The starting design is a 76-residue minibinder that lays its first two helices against a TfoX N-terminal domain-containing protein from Pseudomonadota. All structures and effects described here come from a prediction model, and real binding may differ.

Target: MSVSREYVTFVLDQLAPLGVVETRRMFGCVALFQAGRMFALLDGDAQLYIKADDQNRERFIAEGFPPFTYVTTRRSGGQQEVTLGYYRIAEELVEDNQELLRWAHEGLAAAMRTPEKKPRKTTKKPGVKA

Starting design: NNYFNPGEFLMDNYDEVKEALRKAVEDYRGGRPVSEEELEKLMDRFIDTFAEMLEEGIKLENFEEELKKRMPELMQ

A model of the two together, with the target as the first chain:
């Protein structure tokens, strides 16, 4: 189950004033990047989620935007609800350029405030100088 | 593991997980390349496996070898 390319194109058109936005498919979602930093994602139900951090999370909560959550099965067989730091914005806001861009800027700000934790390499990082 | 978020870890390390999967799939197929399109579909299909591996304590650097071991079962 994956988000349609047509919807991705629509969202990118709405985000055009943001500048260059790159997309990558990730686990049935489409992740949105600017300057190598992920600031948003589209899930398989075409819901747009915006990155949040400690500085902006309350803005999402105040609007009633729910976090991205899912339930996983633990090794012991129990279930655990896992919450990502991404919040779903209302579908009508995706069609409202000004509101969409305001929330997208919130996601970018959160992404830029987060120290880079994205490893370029996992097993070959030590001792490699390119 | 309550400070460890498998979903965020997988999103933050997507390239590394994808590369580990690519190598495991291509090894399973005798070295034949996997297309980006198929690889992305396999990433989606195996997300629960990746999360289980993380919960089992398998470190990202060992994903390739662990995935190679599981390939026959995963590709069934």
């Amino acid at each position: 189950m994956s988000v349609s390319r047509e919807y991705v194109t629509f969202v990118l058109d709405q985000l055009a004033p943001l500048g260059v936005v790159e997309t990558r498919r990730m686990f049935g979602c489409v992740a949105l990047f600017q300057a190598g930093r992920m600031f948003a994602l589209l899930d398989g139900d075409a819901q747009l989620y915006i990155k949040a951090d400690d500085q902006n999370r309350e803005r999402f909560i105040a609007e009633g935007f729910p976090p991205f959550t899912y339930v996983t099965t633990r090794r012991s067989g129990g279930q655990q609800e896992v919450t990502l730091g991404y919040y779903r914005i209302a579908e009508e806001l995706v069609e409202d350029n000004q509101e969409l861009l305001r929330w997208a800027h919130e996601g970018l700000a959160a992404a830029m405030r987060t120290p880079e934790k994205k490893p370029r390499k996992t097993t070959k990082k030590p001792g490699v100088k390119a | 593991n309550n400070y460890f978020n498998p979903g965020e870890f997988l999103m933050d390390n997507y390239d590394e997980v994808k590369e580990a999967l690519r190598k495991a799939v291509e090894d399973y197929r005798g070295g034949r390349p996997v297309s980006e399109e198929e690889l992305e579909k396999l990433m989606d299909r195996f997300i629960d496996t990746f999360a289980e591996m993380l919960e089992e304590g398998i470190k990202l650097e060992n994903f390739e070898e662990e995935l190679k071991k599981r390939m026959p079962e995963l590709m069934q």

The interface centres on F27, in a loop of the target, which is surrounded by binder L10, M11 and Y14 from helix 1 and M43, D44, I47 and F50 from helix 2. At the margins, binder D15 forms a salt bridge with target R24, while binder N5 and E8 hydrogen-bond to the target backbone. This design is the first baseline, and each mutant is made from the baseline of the moment.

On the matter of N13E with Y14S, predicted binding suffers badly. Binder N13 only grazes the target, but Y14 rests against target M26 and F27. The mutant has no reliable placement, plausibly because serine cannot replace the ring's nonpolar surface.

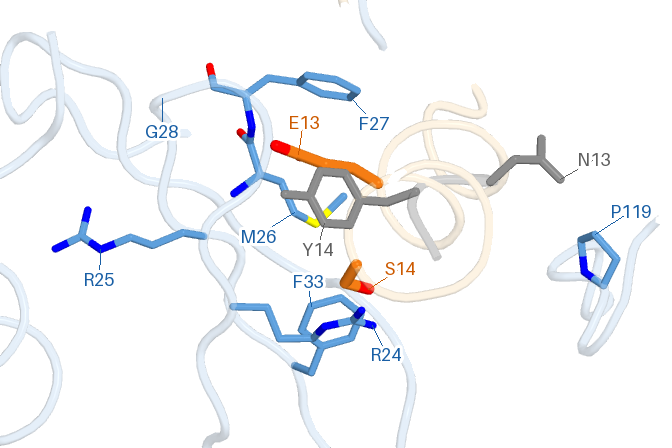
N13E and Y14S on the earlier pose near target M26, F27 and P119, with old side chains gray, new ones orange and target residues blue. Dashes in these pictures mark polar contacts in a single prediction; some don't hold up in repeat predictions, and the text doesn't count them.

For this binder, combining D44A, F50S and E61N greatly hinders predicted binding. Binder D44 and F50 both touch target F27, and D44 also hydrogen-bonds to the backbone of target G28. No dependable pose remains, and these two substitutions are likelier causes than E61N, away from the interface in helix 3.

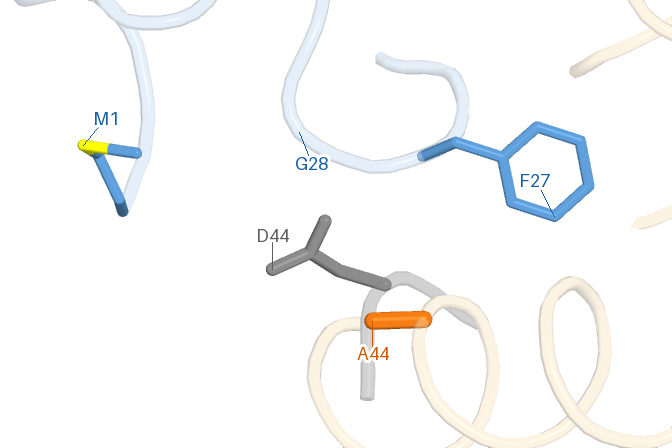
D44A on the earlier pose, beside target F27 and G28.

The mutant E40V, I47W, F50R is a large predicted regression from the baseline. It alters the neighbour of target R25 and brings bulk and charge beside target F27. Crowding or a buried charge could be responsible, but the pose is too uncertain to tell.

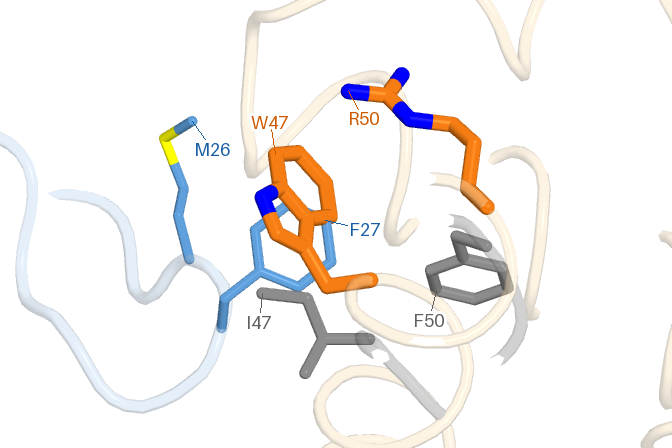
I47W and F50R on the earlier pose, near target M26 and F27.

With L10F and E55L, modelled binding falls sharply. Binder L10 lies against target F27, whereas E55 only brushes target R74. The mutant cannot be placed confidently, perhaps because a ring fits poorly in the leucine's space.

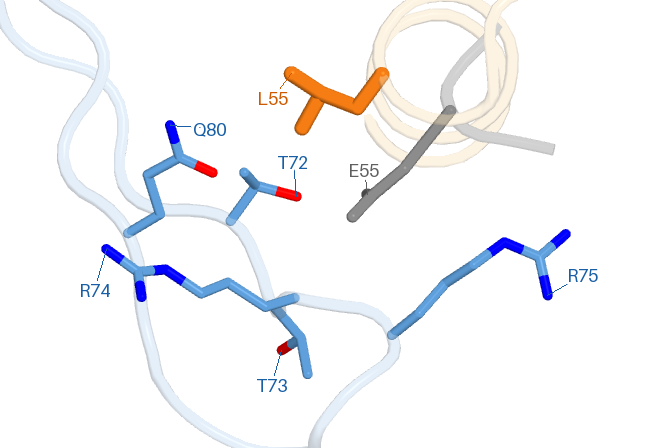
E55L near target R74, R75 and Q80.

For this binder, P6D with A51Y greatly helps predicted binding. Position 6 has no lasting contact either way, but the new tyrosine on helix 2 reaches target Y70, T72 and V82, a strand surface that alanine left untouched. The pose shifts, pairing binder E8 with target K51 and binder D48 with target Y70. Both substitutions enter the baseline.

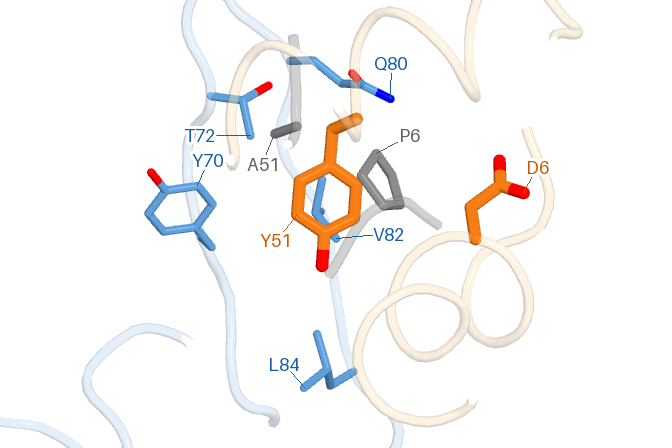
A51Y and P6D, with target Y70, T72 and V82.

Against the new baseline, E8R with F50L is a large predicted step back. Leucine still meets target F27, but arginine puts a positive charge beside target K51, where glutamate made a salt bridge. Repulsion probably contributes, and binder D48 also loses its bond to target Y70.

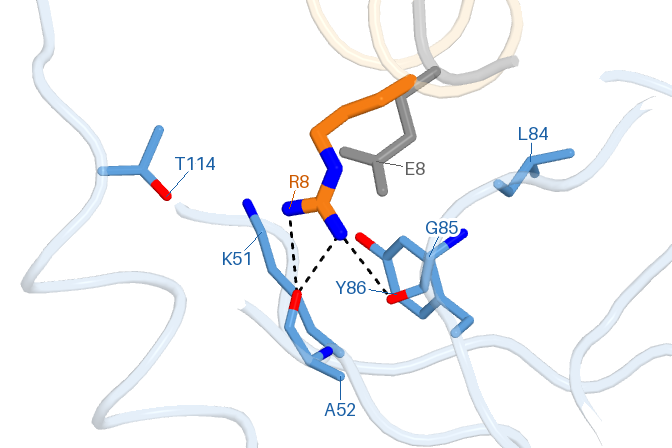
E8R among target K51, A52 and G85.

On the matter of M11I with D12T, computed binding suffers heavily. The binder adopts a different pose, in which position 11 leaves target M26 and F27 and the threonine bonds to the backbone of target M1 and D43. Two adjacent β-branched residues may suit helix 1 poorly.

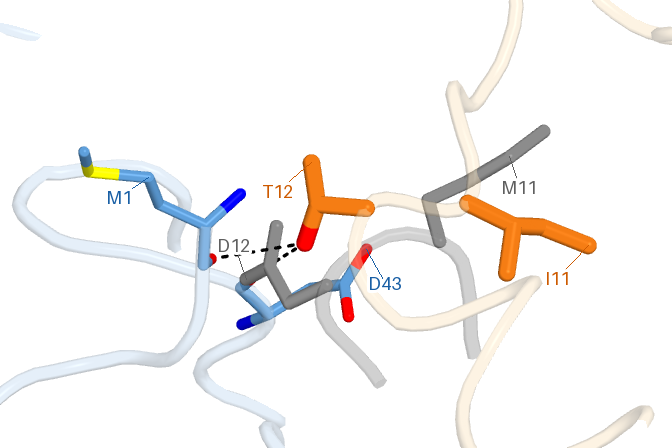
M11I and D12T by target M1 and D43, with the old binder laid onto the new pose.

Together, E8I, M43Q and E52M severely hinder predicted binding. The two replaced glutamates formed salt bridges with target K51 and R75, which nonpolar side chains cannot do, and M43Q makes a neighbour of target F27 more polar. No reliable pose emerges to separate these effects.

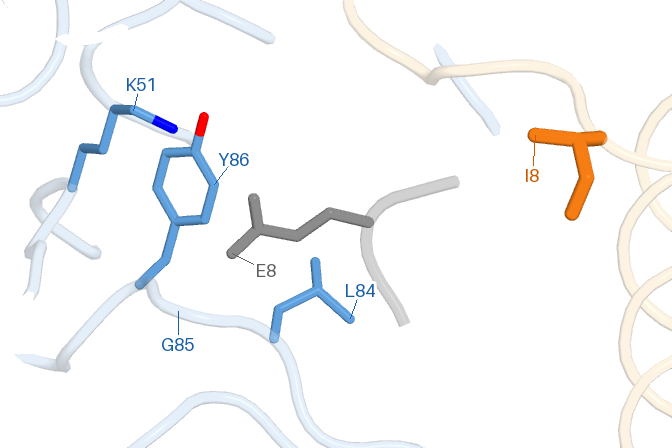
E8I on the earlier pose, near target K51, L84 and Y86.

The mutant Y3Q, E8M, Y14L is predicted to fall far below the baseline. In a different pose, binder residue 8 loses its hold on target K51 and L84 through Y86, and residue 14 keeps target F27 but loses M26. The replaced Y3 made only a glancing contact.

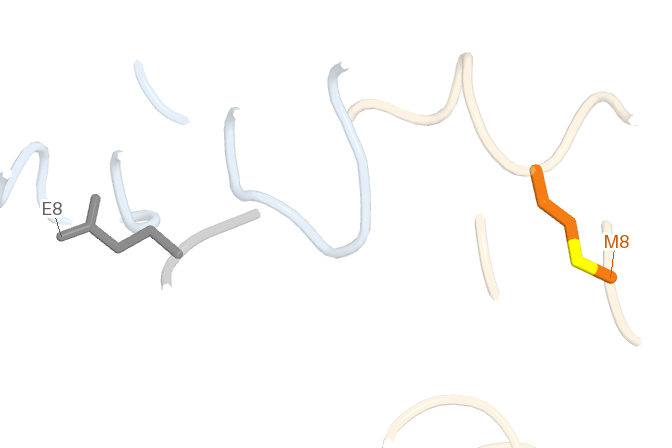
E8M, with the old binder laid onto the new pose.

With D15N, E16W and E52M, expected binding deteriorates greatly. The replaced acids paired with target R24, K117 and R75, respectively. The mutant finds no convincing pose, which suggests that matching the target's positive charges matters.

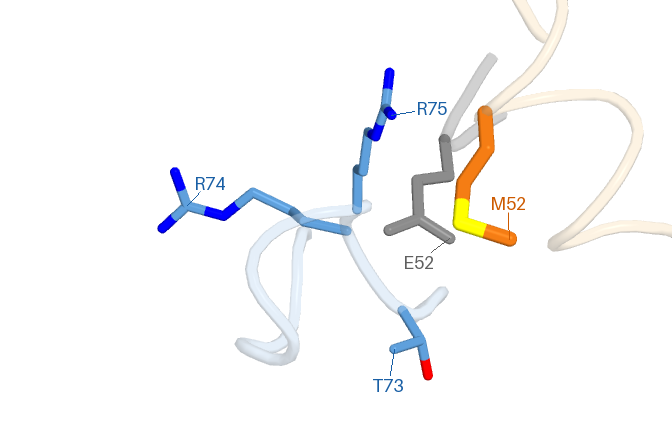
E52M beside target T73, R74 and R75.

For this binder, Y3N with Y51A strongly hinders predicted binding. Alanine gives up target Y70, T72 and V82, and the bonds from binder E8 to target K51 and from binder D48 to target Y70 disappear. Since binder D6 remains, the earlier gain probably came from position 51.

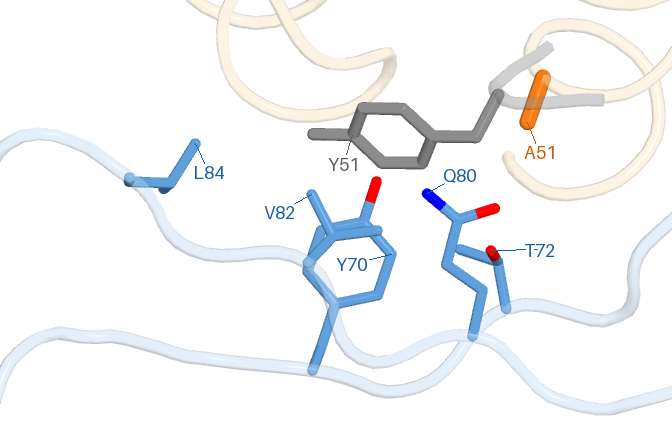
Y51A facing target Y70, T72 and V82.

The mutant F4E, D48S, E55I is a steep predicted regression. Binder residue 4 leaves target L84 and G85, serine loses the aspartate's hydrogen bonds to target Y70 and T73, and isoleucine cannot pair with target R74. Two salt bridges to target R75 also vanish, so no single cause stands out.

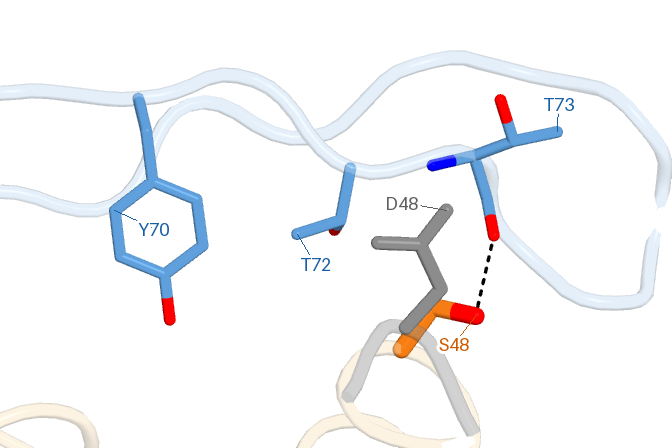
D48S near target Y70, T72 and T73.

On the matter of M43S, Y51L and E52Q, predicted binding is essentially unaffected. Leucine still covers target Y70 and T72, suggesting that nonpolar bulk can serve without a ring. Serine scarcely reaches target F27 and glutamine forfeits the salt bridge to target R75, but a new one between binder E40 and target R25 may compensate. The baseline stands.

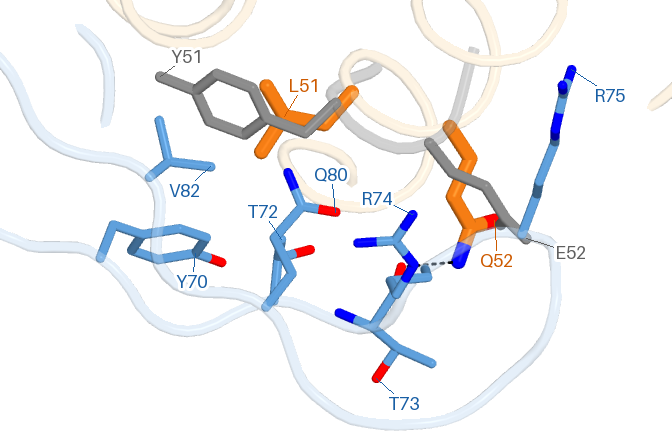
Y51L and E52Q with target Y70, T72, T73 and R75.

For this binder, combining M11F, N13H and D27E helps predicted binding. Phenylalanine keeps methionine's contacts with target M26 and F27 and adds M38, L41 and L84, apparently filling this hydrophobic patch better. Binder residue 13 loses a hydrogen bond to target K117, and binder residue 27 stays off the interface. All three substitutions are carried forward.

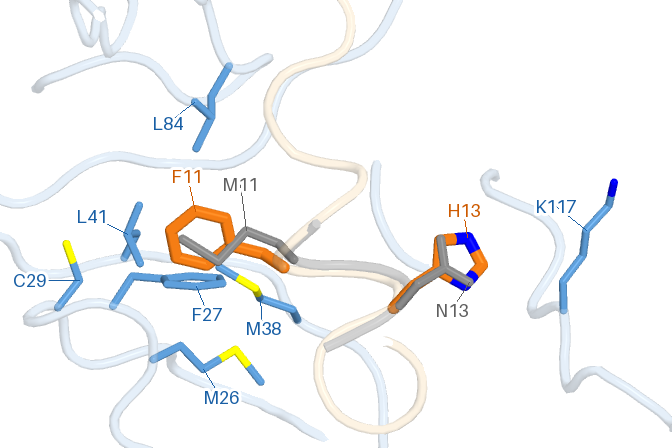
M11F and N13H with target M26, F27, M38, L41, L84 and K117.

The mutant Y3N, I47H, I58V shows little predicted change from this baseline. Histidine preserves isoleucine's contacts with target F27 and Y70 and hydrogen-bonds to the latter, while binder D48 loses its own bond there, perhaps an even exchange. The other two new residues make no lasting contact, and none of the three is kept.

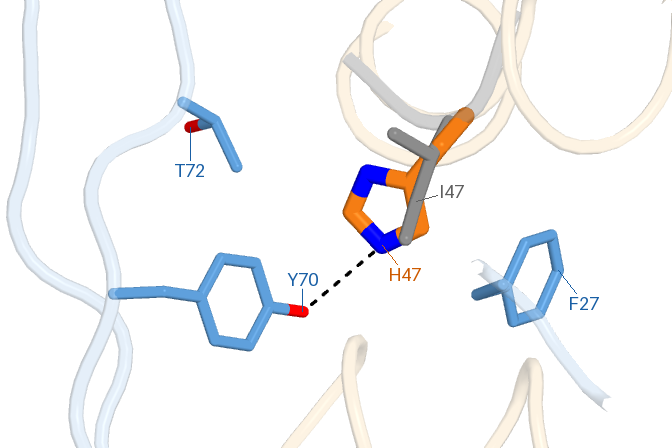
I47H near target F27, Y70 and T72.

With F11M, H13N and D48G, modelled binding suffers greatly. Methionine no longer reaches target L41 and L84, glycine loses the bonds to target Y70 and T73, and the shifted pose drops contacts with target R74. Glycine may also loosen helix 2, although its effect is not isolated from the two reversions.

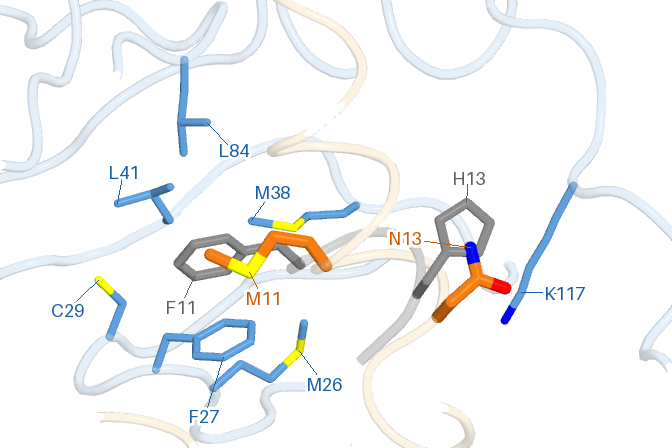
F11M and H13N with target M38, L41, L84 and K117.

Together, F4L, L10F and D15E seriously hinder predicted binding. Binder residue 10 still touches target F27, but residue 4 loses its backbone pairing with target E81 and T83. Residue 15 loses its salt bridge to target R24 despite keeping its charge, so geometry seems to matter too.

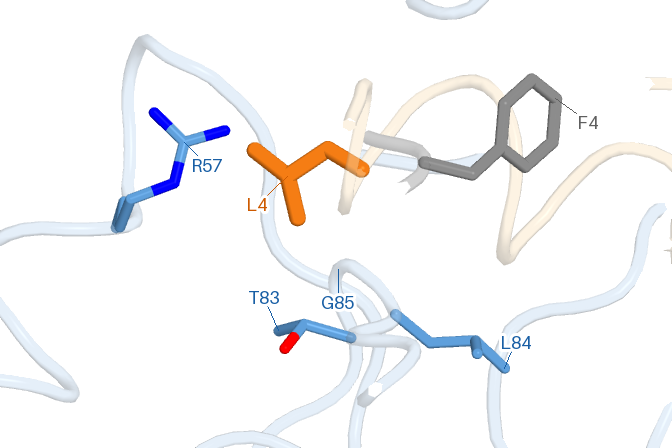
F4L near target T83, L84 and G85, with the old binder laid onto the new pose.

The mutant D15Q, E16A, D48Y is a major predicted setback. Binder E16 had no steady partner, but neutral glutamine gives up the salt bridge to target R24. Tyrosine finds target V71 while abandoning the hydrogen bonds to target Y70 and T73, apparently a poor trade.

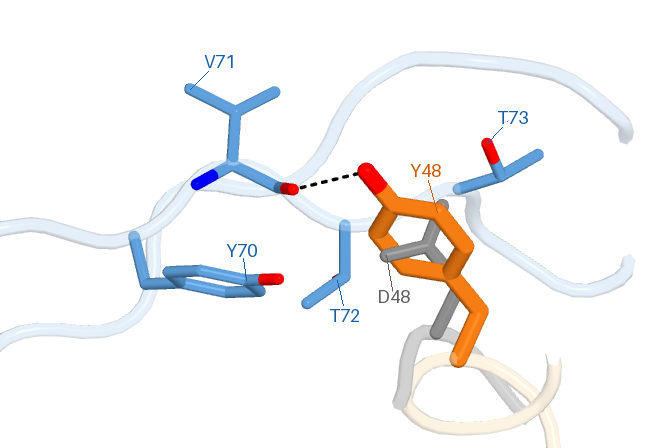
D48Y alongside target Y70, V71, T72 and T73.

On the matter of N1S, K18E and T49D, predicted binding improves. Glutamate turns a like-charge encounter with target R24 into a salt bridge, and aspartate pairs with target R75 from a previously idle position. Binder residue 1 still only brushes target R74, so charge matching is the likely explanation. All three substitutions are kept.

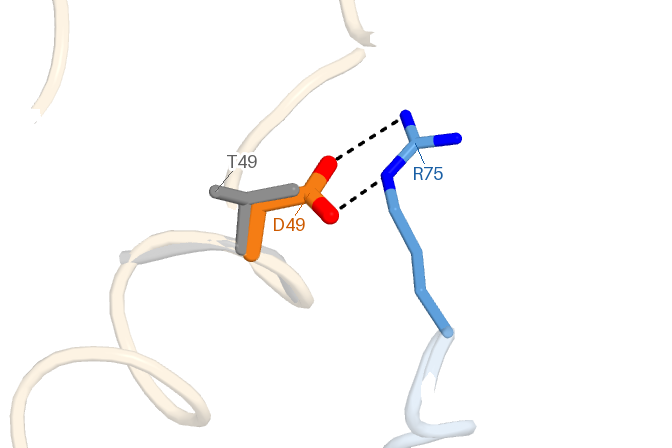
T49D beside target R75.

The best design overall carries N1S, P6D, M11F, N13H, K18E, D27E, T49D and A51Y. It is predicted to bind far better than the start, with a confidently modelled interface.

Final design: SNYFNDGEFLFDHYDEVEEALRKAVEEYRGGRPVSEEELEKLMDRFIDDFYEMLEEGIKLENFEEELKKRMPELMQ

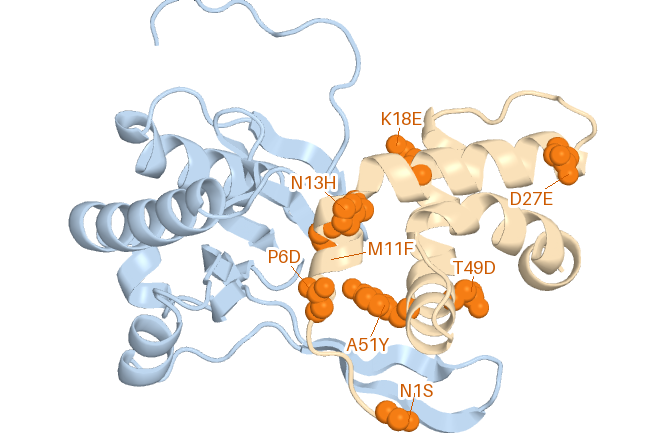
The final complex, with the target pale blue, the binder pale orange and side chains that differ from the start as orange spheres.

The predictions favor a binder that covers two neighbouring surfaces. Binder L10, Y14, I47 and F50 enclose target F27, with phenylalanine at 11 reaching on to target M38, L41 and L84. A large side chain at binder position 51, tyrosine or possibly leucine, covers target Y70 and T72. Around these surfaces the predictions favor acids: binder D15 and E18 facing target R24, D49 facing target R75, E55 facing target R74, and E8 and D48 accepting hydrogen bonds. They also favor keeping binder F4, whose backbone pairs with a target strand.

Binder positions 43, 47 and 52 appear to tolerate some polar replacements. The changes to avoid, judged from substitutions made in combination, are shrinking the side chains at 4, 11 or 14, returning 51 to alanine, enlarging L10, replacing the acids at 8, 15 or 48, and setting positive charge against this target's arginines and lysines.